# Side-chain edits in a minibinder directed at bacteriohemerythrin

Target, bacteriohemerythrin from Comamonadaceae: MNTRLSQGHEAAENPLIWSDAFLLGYGPMDDTHREFVAVVSALIGSDDTRIAACFAEVEKHLRDHFSTEDRWMVETDFPPRDCHIDEHAAVLKSLEEVKERLVQGDFFTVRDFARELAKWFPGHADYLDSALSHWMSKLRTGGKPIVLRRKLSFDGSVIPETK

Starting design, a 67-residue minibinder: NEEEEEKEKIKLEEKLKKKEKKLKKATQKFIDNEGDEATKKLKKAAKERRESFFELIYFFLRIIRKR

Predicted structure:
Amino acid sequence: MNTRLSQGHEAAENPLIWSDAFLLGYGPMDDTHREFVAVVSALIGSDDTRIAACFAEVEKHLRDHFSTEDRWMVETDFPPRDCHIDEHAAVLKSLEEVKERLVQGDFFTVRDFARELAKWFPGHADYLDSALSHWMSKLRTGGKPIVLRRKLSFDGSVIPETK
Amino acid sequence: NEEEEEKEKIKLEEKLKKKEKKLKKATQKFIDNEGDEATKKLKKAAKERRESFFELIYFFLRIIRKR
């Protein structure tokens, strides 16, 4: 496989395109990152009739994505968690401000925000999420993590492995 | 004017690139050795990059600042 990190390291004006260069090696995080690329790309490419629906998908994704990662960081006592959680909060704050512009019909601002999210993501993934991915992977191989790989059941139960 | 806006955009983008370089190094050091010093440096570099990034964001979204 060739190294196609240009989409992941230096954002261009083109939409964000998924490649294996985004894989960090922690499956639940990699799955979430695939969805990020899809929903943000759809918002960038949306027309005025679909932009509100596409924005709602981005908002839902970001809130689920960030809350899941924030939970992992707190539950595992990830040492640099505060800076990572703060970045998630800052992105959500900006999203709320842009949502008000969407309601006002300012679709240019909404698409500009989507492009800035696309530029933000490779650096966030490469530098913050990679540290978390490495941390979570070590816990899975060197300790007893809270079981995040439980079978999907809608009762929400977790079966922790005891040391 | 437009020339001054373009110069400010380039300045902010260059600042962001510098902060990203520092964050990249701090992240690798944390991955290599997860001590208190590496954690402290990662937190600082991440905060500085975040601040630089949001300066650029609000430059693009300057209409929002009028609220």
């Amino acid at each position: 496989m060739n190294t196609r990190l240009s989409q992941g390291h230096e954002a261009a004006e083109n939409p964000l395109i998924w490649s294996d260069a985004f894989l960090l090696g922690y499956g639940p995080m990699d799955d979430t990152h695939r969805e990020f690329v899809a929903v943000v790309s759809a918002l960038i490419g949306s027309d005025d009739t679909r932009i509100a629906a596409c924005f709602a998908e981005v908002e839902k994704h970001l809130r689920d994505h960030f809350s899941t990662e924030d939970r992992w960081m707190v539950e595992t006592d990830f040492p640099p968690r505060d800076c990572h959680i703060d970045e998630h909060a800052a992105v959500l704050k900006s999203l709320e401000e842009v949502k008000e512009r969407l309601v006002q019909g300012d679709f240019f601002t909404v698409r500009d925000f989507a492009r800035e999210l696309a530029k933000w993501f490779p650096g966030h993934a490469d530098y913050l999420d990679s540290a978390l991915s490495h941390w979570m992977s070590k816990l899975r191989t060197g300790g007893k993590p809270i079981v995040l790989r439980r079978k999907l059941s809608f009762d929400g139960s977790v079966i922790p492995e005891t040391k | 004017n437009e020339e001054e806006e373009e110069k400010e955009k380039i300045k902010l983008e260059e600042k962001l690139k510098k902060k990203e370089k520092k964050l990249k190094k701090a992240t690798q050091k944390f991955i290599d050795n997860e001590g208190d010093e590496a954690t402290k440096k990662l937190k600082k570099a991440a905060k500085e990059r975040r601040e630089s990034f949001f300066e650029l964001i609000y430059f693009f979204l300057r209409i929002i600042r009028k609220r």

The site is a mostly helical face of the target. The binder's first helix lies against target Tyr127, Ala131 and His134, and the loop that follows reaches target Trp135 and Lys138. Both binder helices meet the target loop that carries Phe78, Pro79 and Pro80. The second helix then runs past target Cys83, Glu87, Ala90, Val91 and Glu97 on one side, and Gly123, Trp120 and Glu116 on the other.

All structures and binding outcomes described here are computed, and none is measured. Each step applies one or two script-chosen edits to the reference, meaning the best design so far, and is compared with it. Edits always refer to binder positions.

## Around target Tyr127 and the proline loop

Step 1, K24E, leaves computed binding about the same. Binder Lys24, in the first helix, rests against target Tyr127, and glutamate does likewise. Since the charge is reversed with little effect, the contact probably depends on the hydrocarbon stem that the two side chains share. The starting design remains the reference.

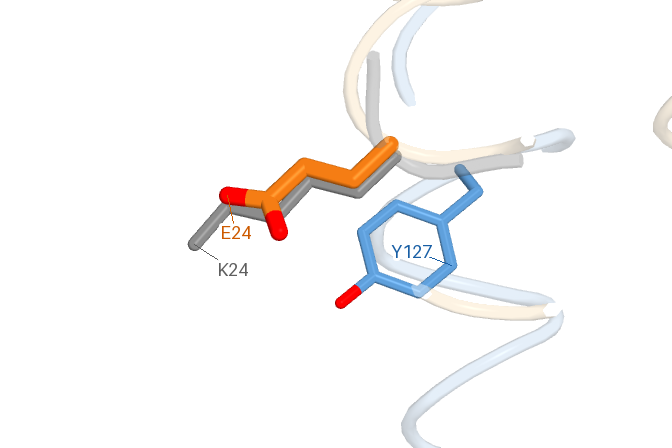
K24E beside target Tyr127, with the old side chain in gray, the new one in orange and target residues in blue. The close-ups each come from a single predicted structure, whose polar contacts are dashed; the text counts only contacts that most of the models share.

Step 2 introduces L42Y, and computed binding goes up. Binder Leu42, in the second helix, sits against target Pro80. Tyrosine keeps that contact and adds a hydrogen bond to the backbone of target Tyr127. The likely benefit is that a single side chain now links separate parts of the site, with a ring suited to proline and a hydroxyl suited to the main chain. Nearby, binder Lys43 gains a salt bridge with target Asp82, while binder Phe30 and Ala46 lose contact with target Pro79 and Cys83, respectively. This design becomes the reference.

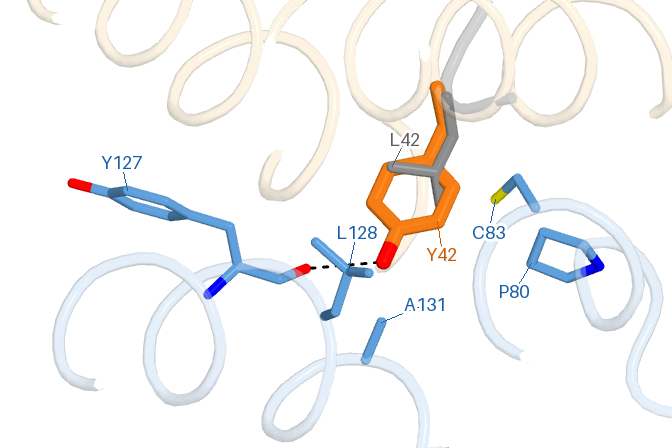
L42Y among target Pro80, Cys83, Tyr127, Leu128 and Ala131.

In step 3, L23H is predicted to be harmless but no help. Binder Leu23 touches target Tyr127, and histidine reaches target Leu128 as well. Binder Glu20 also settles against target Tyr127, and binder Tyr42 and Ala46 against target Cys83. Added contacts thus need not improve a prediction, and the edit is not kept.

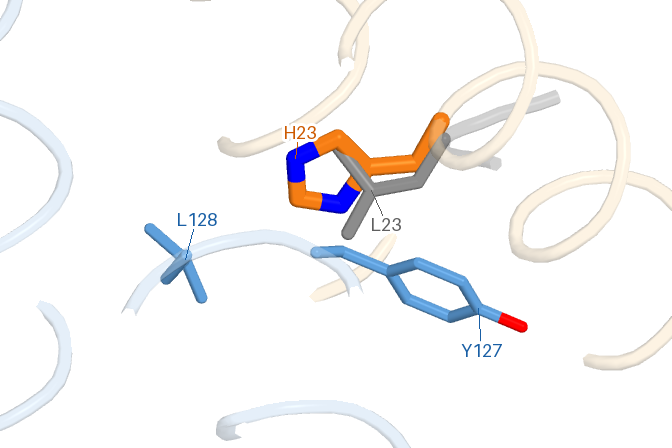
L23H next to target Tyr127 and Leu128.

Step 4 combines T27F and T39W, and the design is predicted to bind worse. Binder Thr27 lies against target Tyr127 and hydrogen-bonds to its backbone. Phenylalanine spreads over target Tyr127, Ser130 and Ala131 but cannot make that bond. Binder Trp39 meets target Pro79 and Pro80, just as threonine does. Meanwhile, binder Phe30 parts from target Pro80, and binder Ile31 from target Ala131. The missing bond or crowding by the larger rings could be responsible, but neither edit is tested alone. Both are dropped.

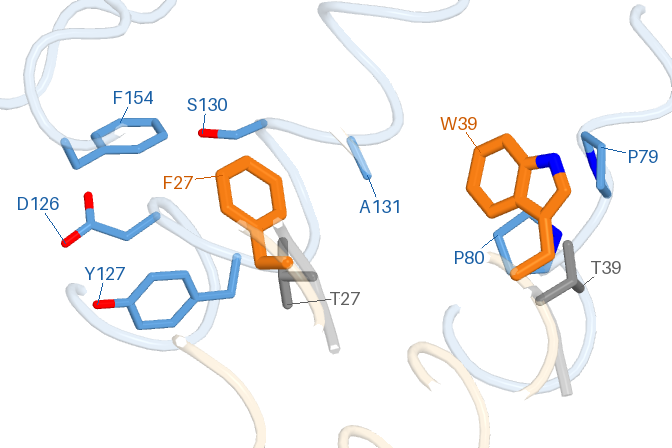
T27F and T39W with target residues including Pro79, Pro80, Tyr127, Ser130 and Ala131.

## Along the binder's second helix and its neighbors

Step 5 pairs E20R with R49Q, and computed binding goes down. Binder Arg49 forms a salt bridge with target Glu87, hydrogen-bonds to the backbone of target Trp120 and covers target Gly123. The shorter, neutral glutamine only grazes that glutamate. In the first helix, binder Arg20 trades a faint contact with target Tyr127 for a hydrogen bond to the backbone of target Lys119. The losses at position 49 are a plausible cause, although this step cannot separate the edits. Neither is retained.

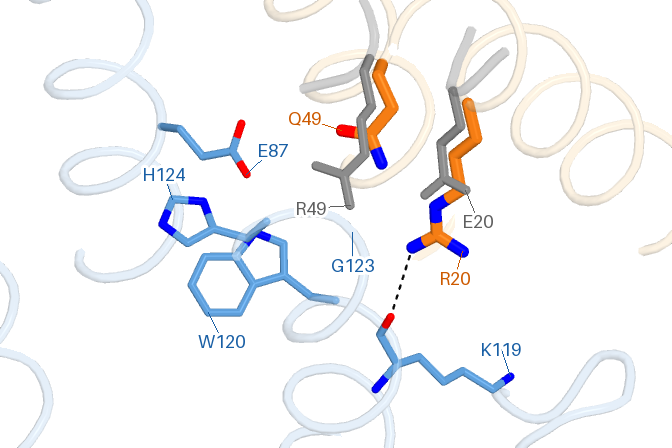
E20R and R49Q near target Glu87, Lys119, Trp120 and Gly123.

Step 6, L61A, makes little difference to predicted binding. Binder Leu61 only brushes target Thr109 in this reference, and alanine has no lasting contact, so there appears to be little to lose. The hydrogen bond from binder Tyr58 to target Ser94 also disappears without evident cost. Leucine stays.

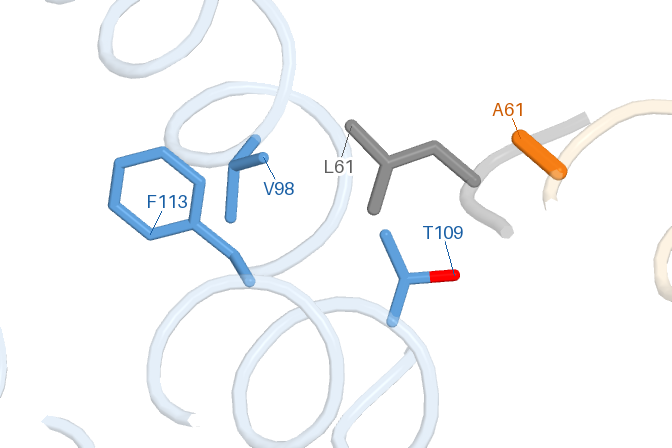
L61A facing target Val98, Thr109 and Phe113.

With F60R, in step 7, the design is predicted to bind better. Binder Phe60 makes only marginal contact with target Asp112 and Glu116, an acidic patch that offers little to a nonpolar ring. Arginine lies along target Glu116 and forms a salt bridge with it, which seems to outweigh the nearby like charge of target Lys119. Binder Tyr42 and Ala46 also gain contact with target Cys83, and binder Phe53 with target Lys119, while the bridge from binder Lys43 to target Asp82 is lost. The reference now carries L42Y and F60R.

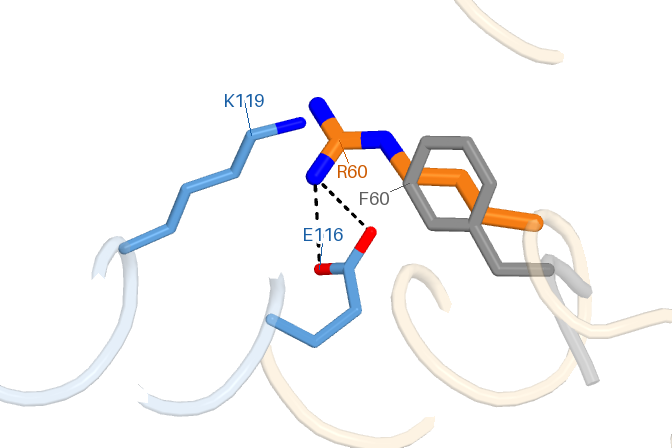
F60R beside target Glu116 and Lys119.

Step 8 makes the edit F30Y, and computed binding holds level. Binder Phe30, in the first helix, nestles against target Phe78, Pro80 and Ala131. Tyrosine keeps the proline and alanine contacts, loses the one with target Phe78 and forms no hydrogen bond to the target through its hydroxyl. The reference is unchanged.

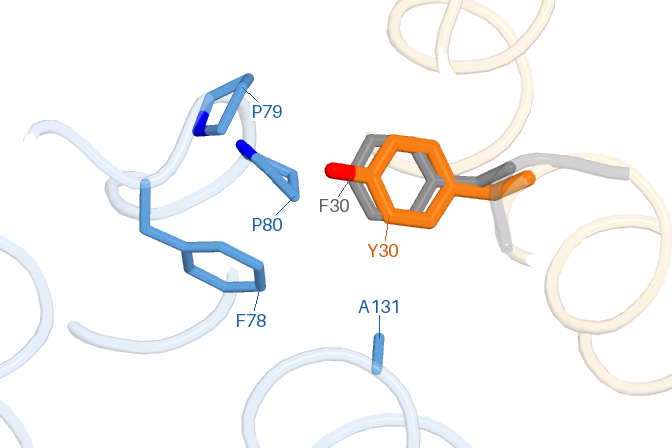
F30Y with target Phe78, Pro79, Pro80 and Ala131.

R62F, in step 9, is predicted to be neutral. Binder Arg62 has no persistent partner on the target, whereas phenylalanine leans on target Arg101. At the same time, binder Tyr58 loses its hydrogen bond to target Glu97. The changes may cancel, or both may be minor, and the edit is set aside.

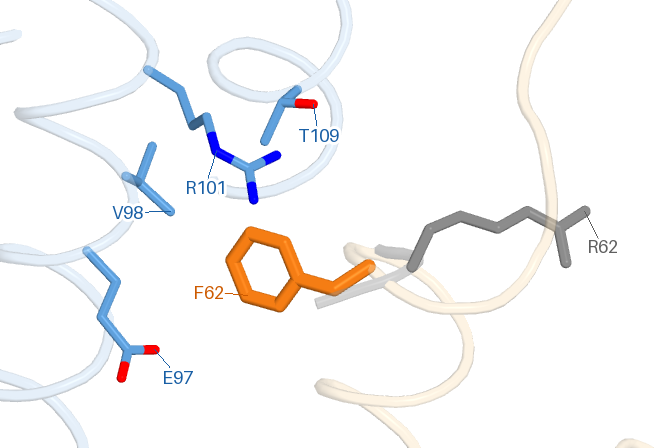
R62F near target Glu97, Val98, Arg101 and Thr109.

Step 10, F54K, is predicted to be harmful. Binder Phe54 covers target Ala90 and Val91, a small nonpolar patch, and lysine makes no stable contact there. A flexible, charged chain is probably a poor substitute for a broad ring on such a surface. Binder Tyr42 and Leu61 also lose contact with target Cys83 and Asp112, respectively, and binder Tyr58 loses its bond to target Glu97. A new salt bridge from binder Arg60 to target Asp112 and a contact from binder Ile64 to target Phe108 do not compensate. Phenylalanine is retained.

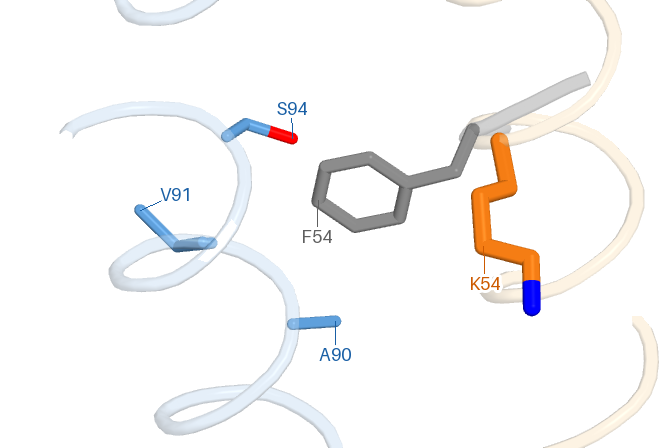
F54K opposite target Ala90, Val91 and Ser94.

Step 11 brings I31L and R50S together, with no clear change in computed binding. Binder Leu31 touches target Ala131 and His134, as isoleucine does. Binder Arg50 stretches across target Asp86, Glu87 and Ala90 and hydrogen-bonds to the backbone of target Cys83; serine replaces all this with a hydrogen bond to target Glu87. Binder Thr27 also loses its bond to the target Tyr127 backbone, which suggests that this loss alone may not explain step 4. Neither edit is carried forward.

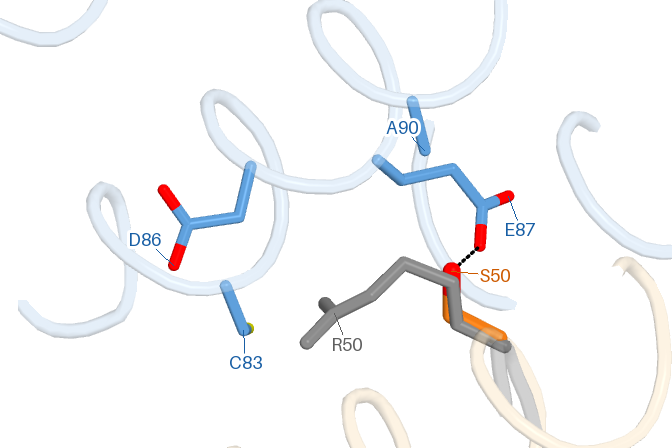
R50S alongside target Cys83, Asp86, Glu87 and Ala90.

In step 12, R49V lowers computed binding. Binder Arg49 pairs with target Glu87 and lies over target Gly123, while valine holds no steady contact. Its short, branched side chain presumably cannot span the gap, and it is also less favorable in a helix. Binder Tyr42 and Phe53 lose contact with target Cys83 and Lys119, respectively, and binder Tyr58 loses its bond to target Glu97. Binder Ile64 meets target Asp112, and binder Arg65 approaches the like charge of target Arg101. The edit is discarded.

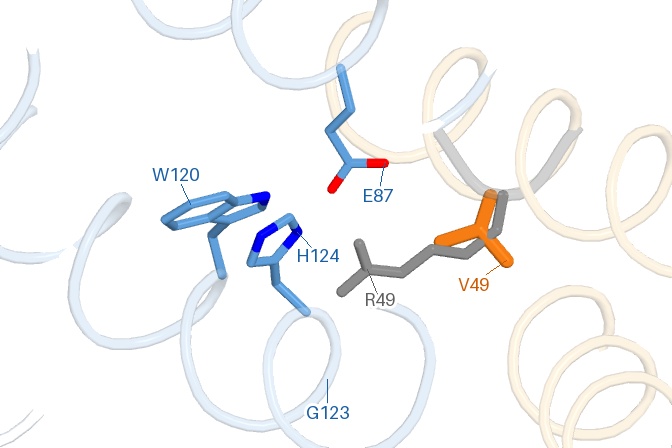
R49V with target Glu87, Trp120, Gly123 and His124.

Step 13 combines R49Y and I57M, and the pair is predicted to be helpful. Binder Tyr49 gives up the salt bridge with target Glu87 and only skims target Gly123. Binder Met57 rests on target Glu116, as isoleucine does. Farther away, binder Glu20 now lies against target Tyr127 and hydrogen-bonds to it. The contacts of the edited residues do not explain the gain, and neither edit can be credited alone. The salt bridge is evidently dispensable in this combination, so side-chain size may be what separates arginine and tyrosine from glutamine and valine. Both edits join the reference.

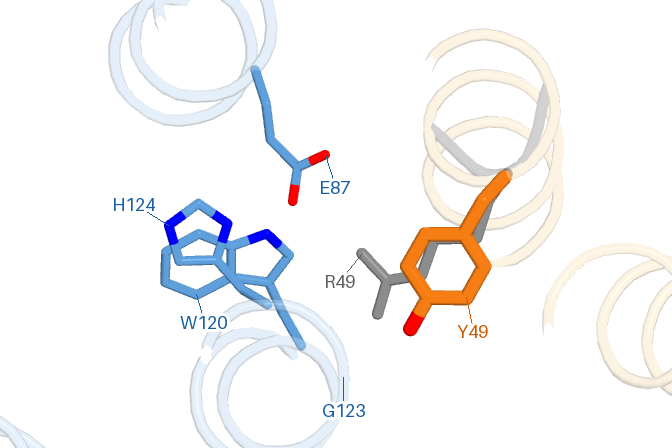
R49Y with target Glu87, Trp120, Gly123 and His124.

## The end of the binder's first helix and its loop

Step 14 applies F30Y to the updated reference, and computed binding is again about the same. As before, binder Tyr30 keeps target Pro80 and Ala131 but loses target Phe78. This time binder Glu34 also stops resting on target Trp135. The added hydroxyl shows no advantage in either background, and phenylalanine stays.

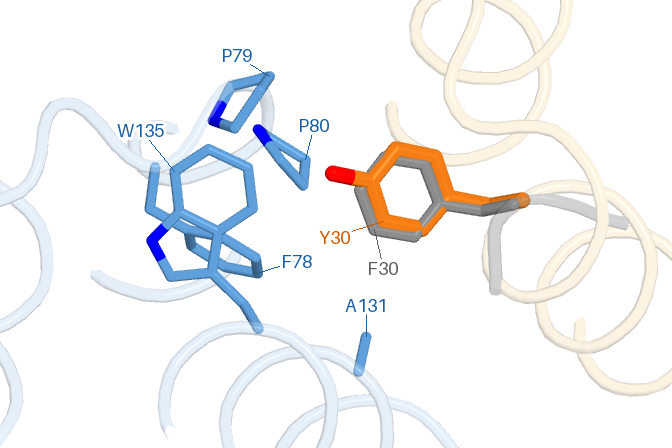
F30Y among target Phe78, Pro79, Pro80, Ala131 and Trp135.

E34L and I64V, made together in step 15, are predicted to be harmless, with no gain. Binder Glu34, in the loop, touches target Trp135 and forms a salt bridge with target Lys138; leucine merely lies against that lysine. Binder Ile31 gains a backbone hydrogen bond to target His134, which may offset the lost bridge. Neither isoleucine nor valine at binder position 64 engages the target consistently. The reference stands.

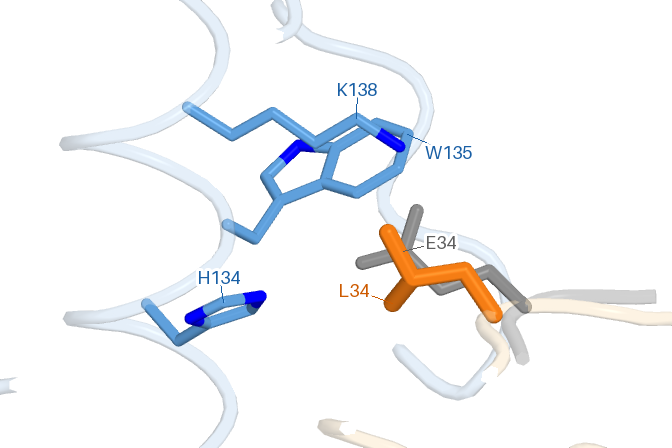
E34L beside target His134, Trp135 and Lys138.

Step 16, I31S, leaves predicted binding essentially where it is. Binder Ile31 contacts target Ala131 and His134, whereas serine scarcely reaches the histidine. Tolerance of so small and polar a replacement suggests that this nonpolar contact contributes little. The edit is not adopted.

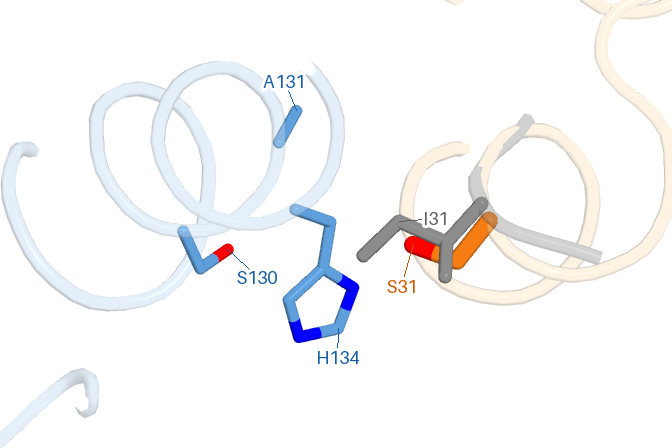
I31S near target Ser130, Ala131 and His134.

## The target surface from Phe78 to Ser94

In step 17, R50A has no appreciable effect on computed binding. Binder Arg50 hydrogen-bonds to the backbone of target Cys83 and lies along target Asp86 and Glu87, and alanine retains only a contact with the glutamate. Together with the serine of step 11, this implies that the arginine matters less than its reach across an acidic surface would suggest. The reference keeps arginine.

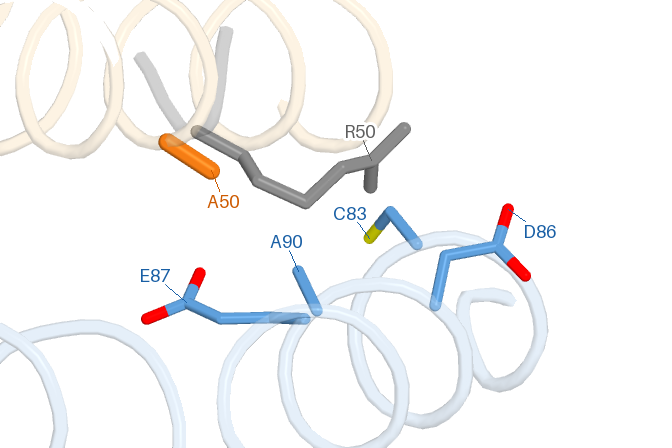
R50A alongside target Cys83, Asp86, Glu87 and Ala90.

Step 18 introduces F30W, and the design is predicted to bind about as well as the reference. Binder Trp30 preserves the contacts of phenylalanine with target Phe78, Pro80 and Ala131, and extends to target Pro79 and Trp135. This part of the site seems to accommodate different aromatic rings without rewarding extra area. The edit is not kept.

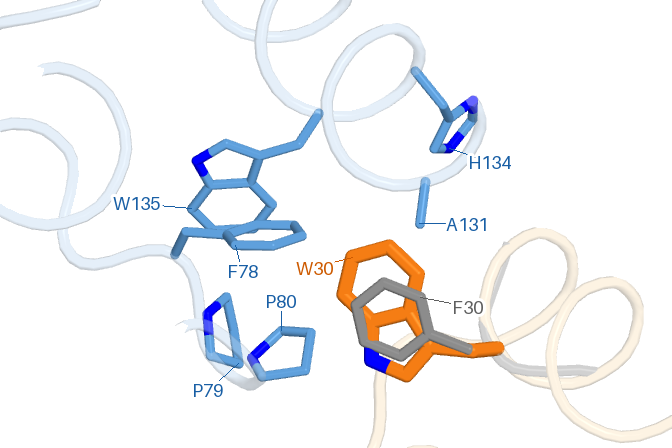
F30W among target Phe78, Pro79, Pro80, Ala131, His134 and Trp135.

With F54I, in step 19, computed binding goes down. Isoleucine does not maintain the contact of binder Phe54 with target Ala90 and Val91. Packing is also lost between binder Ala46, Tyr58 and Leu61 and target Cys83, Glu97 and Phe113, respectively. Because both lysine and isoleucine fall short, nonpolar character alone appears insufficient, and the reach and flat shape of the ring probably matter. The edit is rejected.

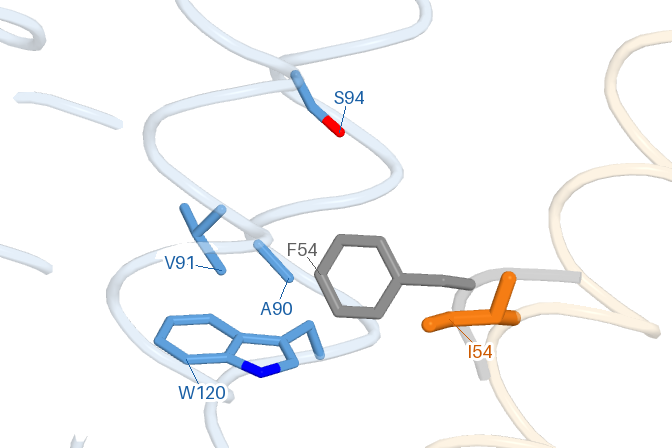
F54I opposite target Ala90, Val91, Ser94 and Trp120.

## The interface as a whole

The best design overall is the reference set in step 13, which carries L42Y, R49Y, I57M and F60R. It is predicted to bind far better than the starting design, and its interface is modelled with confidence.

Final sequence: NEEEEEKEKIKLEEKLKKKEKKLKKATQKFIDNEGDEATKKYKKAAKEYRESFFELMYFRLRIIRKR

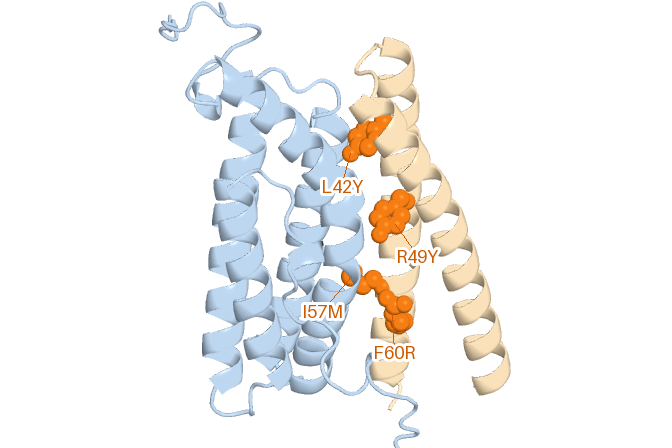
The whole final complex, with the target in pale blue, the binder in pale orange and the side chains that differ from the start as orange spheres.

The predictions place the clearest preferences on the binder's second helix. At position 42 they favor tyrosine, which joins target Pro80 to the backbone of target Tyr127. At position 54 they favor phenylalanine, lying over target Ala90 and Val91, and at position 60 an arginine that pairs with target Glu116. Binder position 49 appears to need a large side chain, and tyrosine there is favored in combination with methionine at 57.

The first helix and loop cover target Tyr127, Ala131, His134 and Lys138 and are mostly more permissive. Binder positions 23, 24, 31 and 34 tolerate the replacements tried, as do 50, 61, 62 and 64 in the second helix. Position 30 accepts phenylalanine, tyrosine or tryptophan.

The predictions disfavor lysine or isoleucine at binder position 54, valine at 49, glutamine at 49 together with arginine at 20, and bulky aromatic rings replacing the threonines at 27 and 39 at once. Overall, they favor a ring on the target's small nonpolar patch, a hydrogen bond to its backbone from position 42 and a positive charge beside its Glu116, and they give little reward for added contact alone.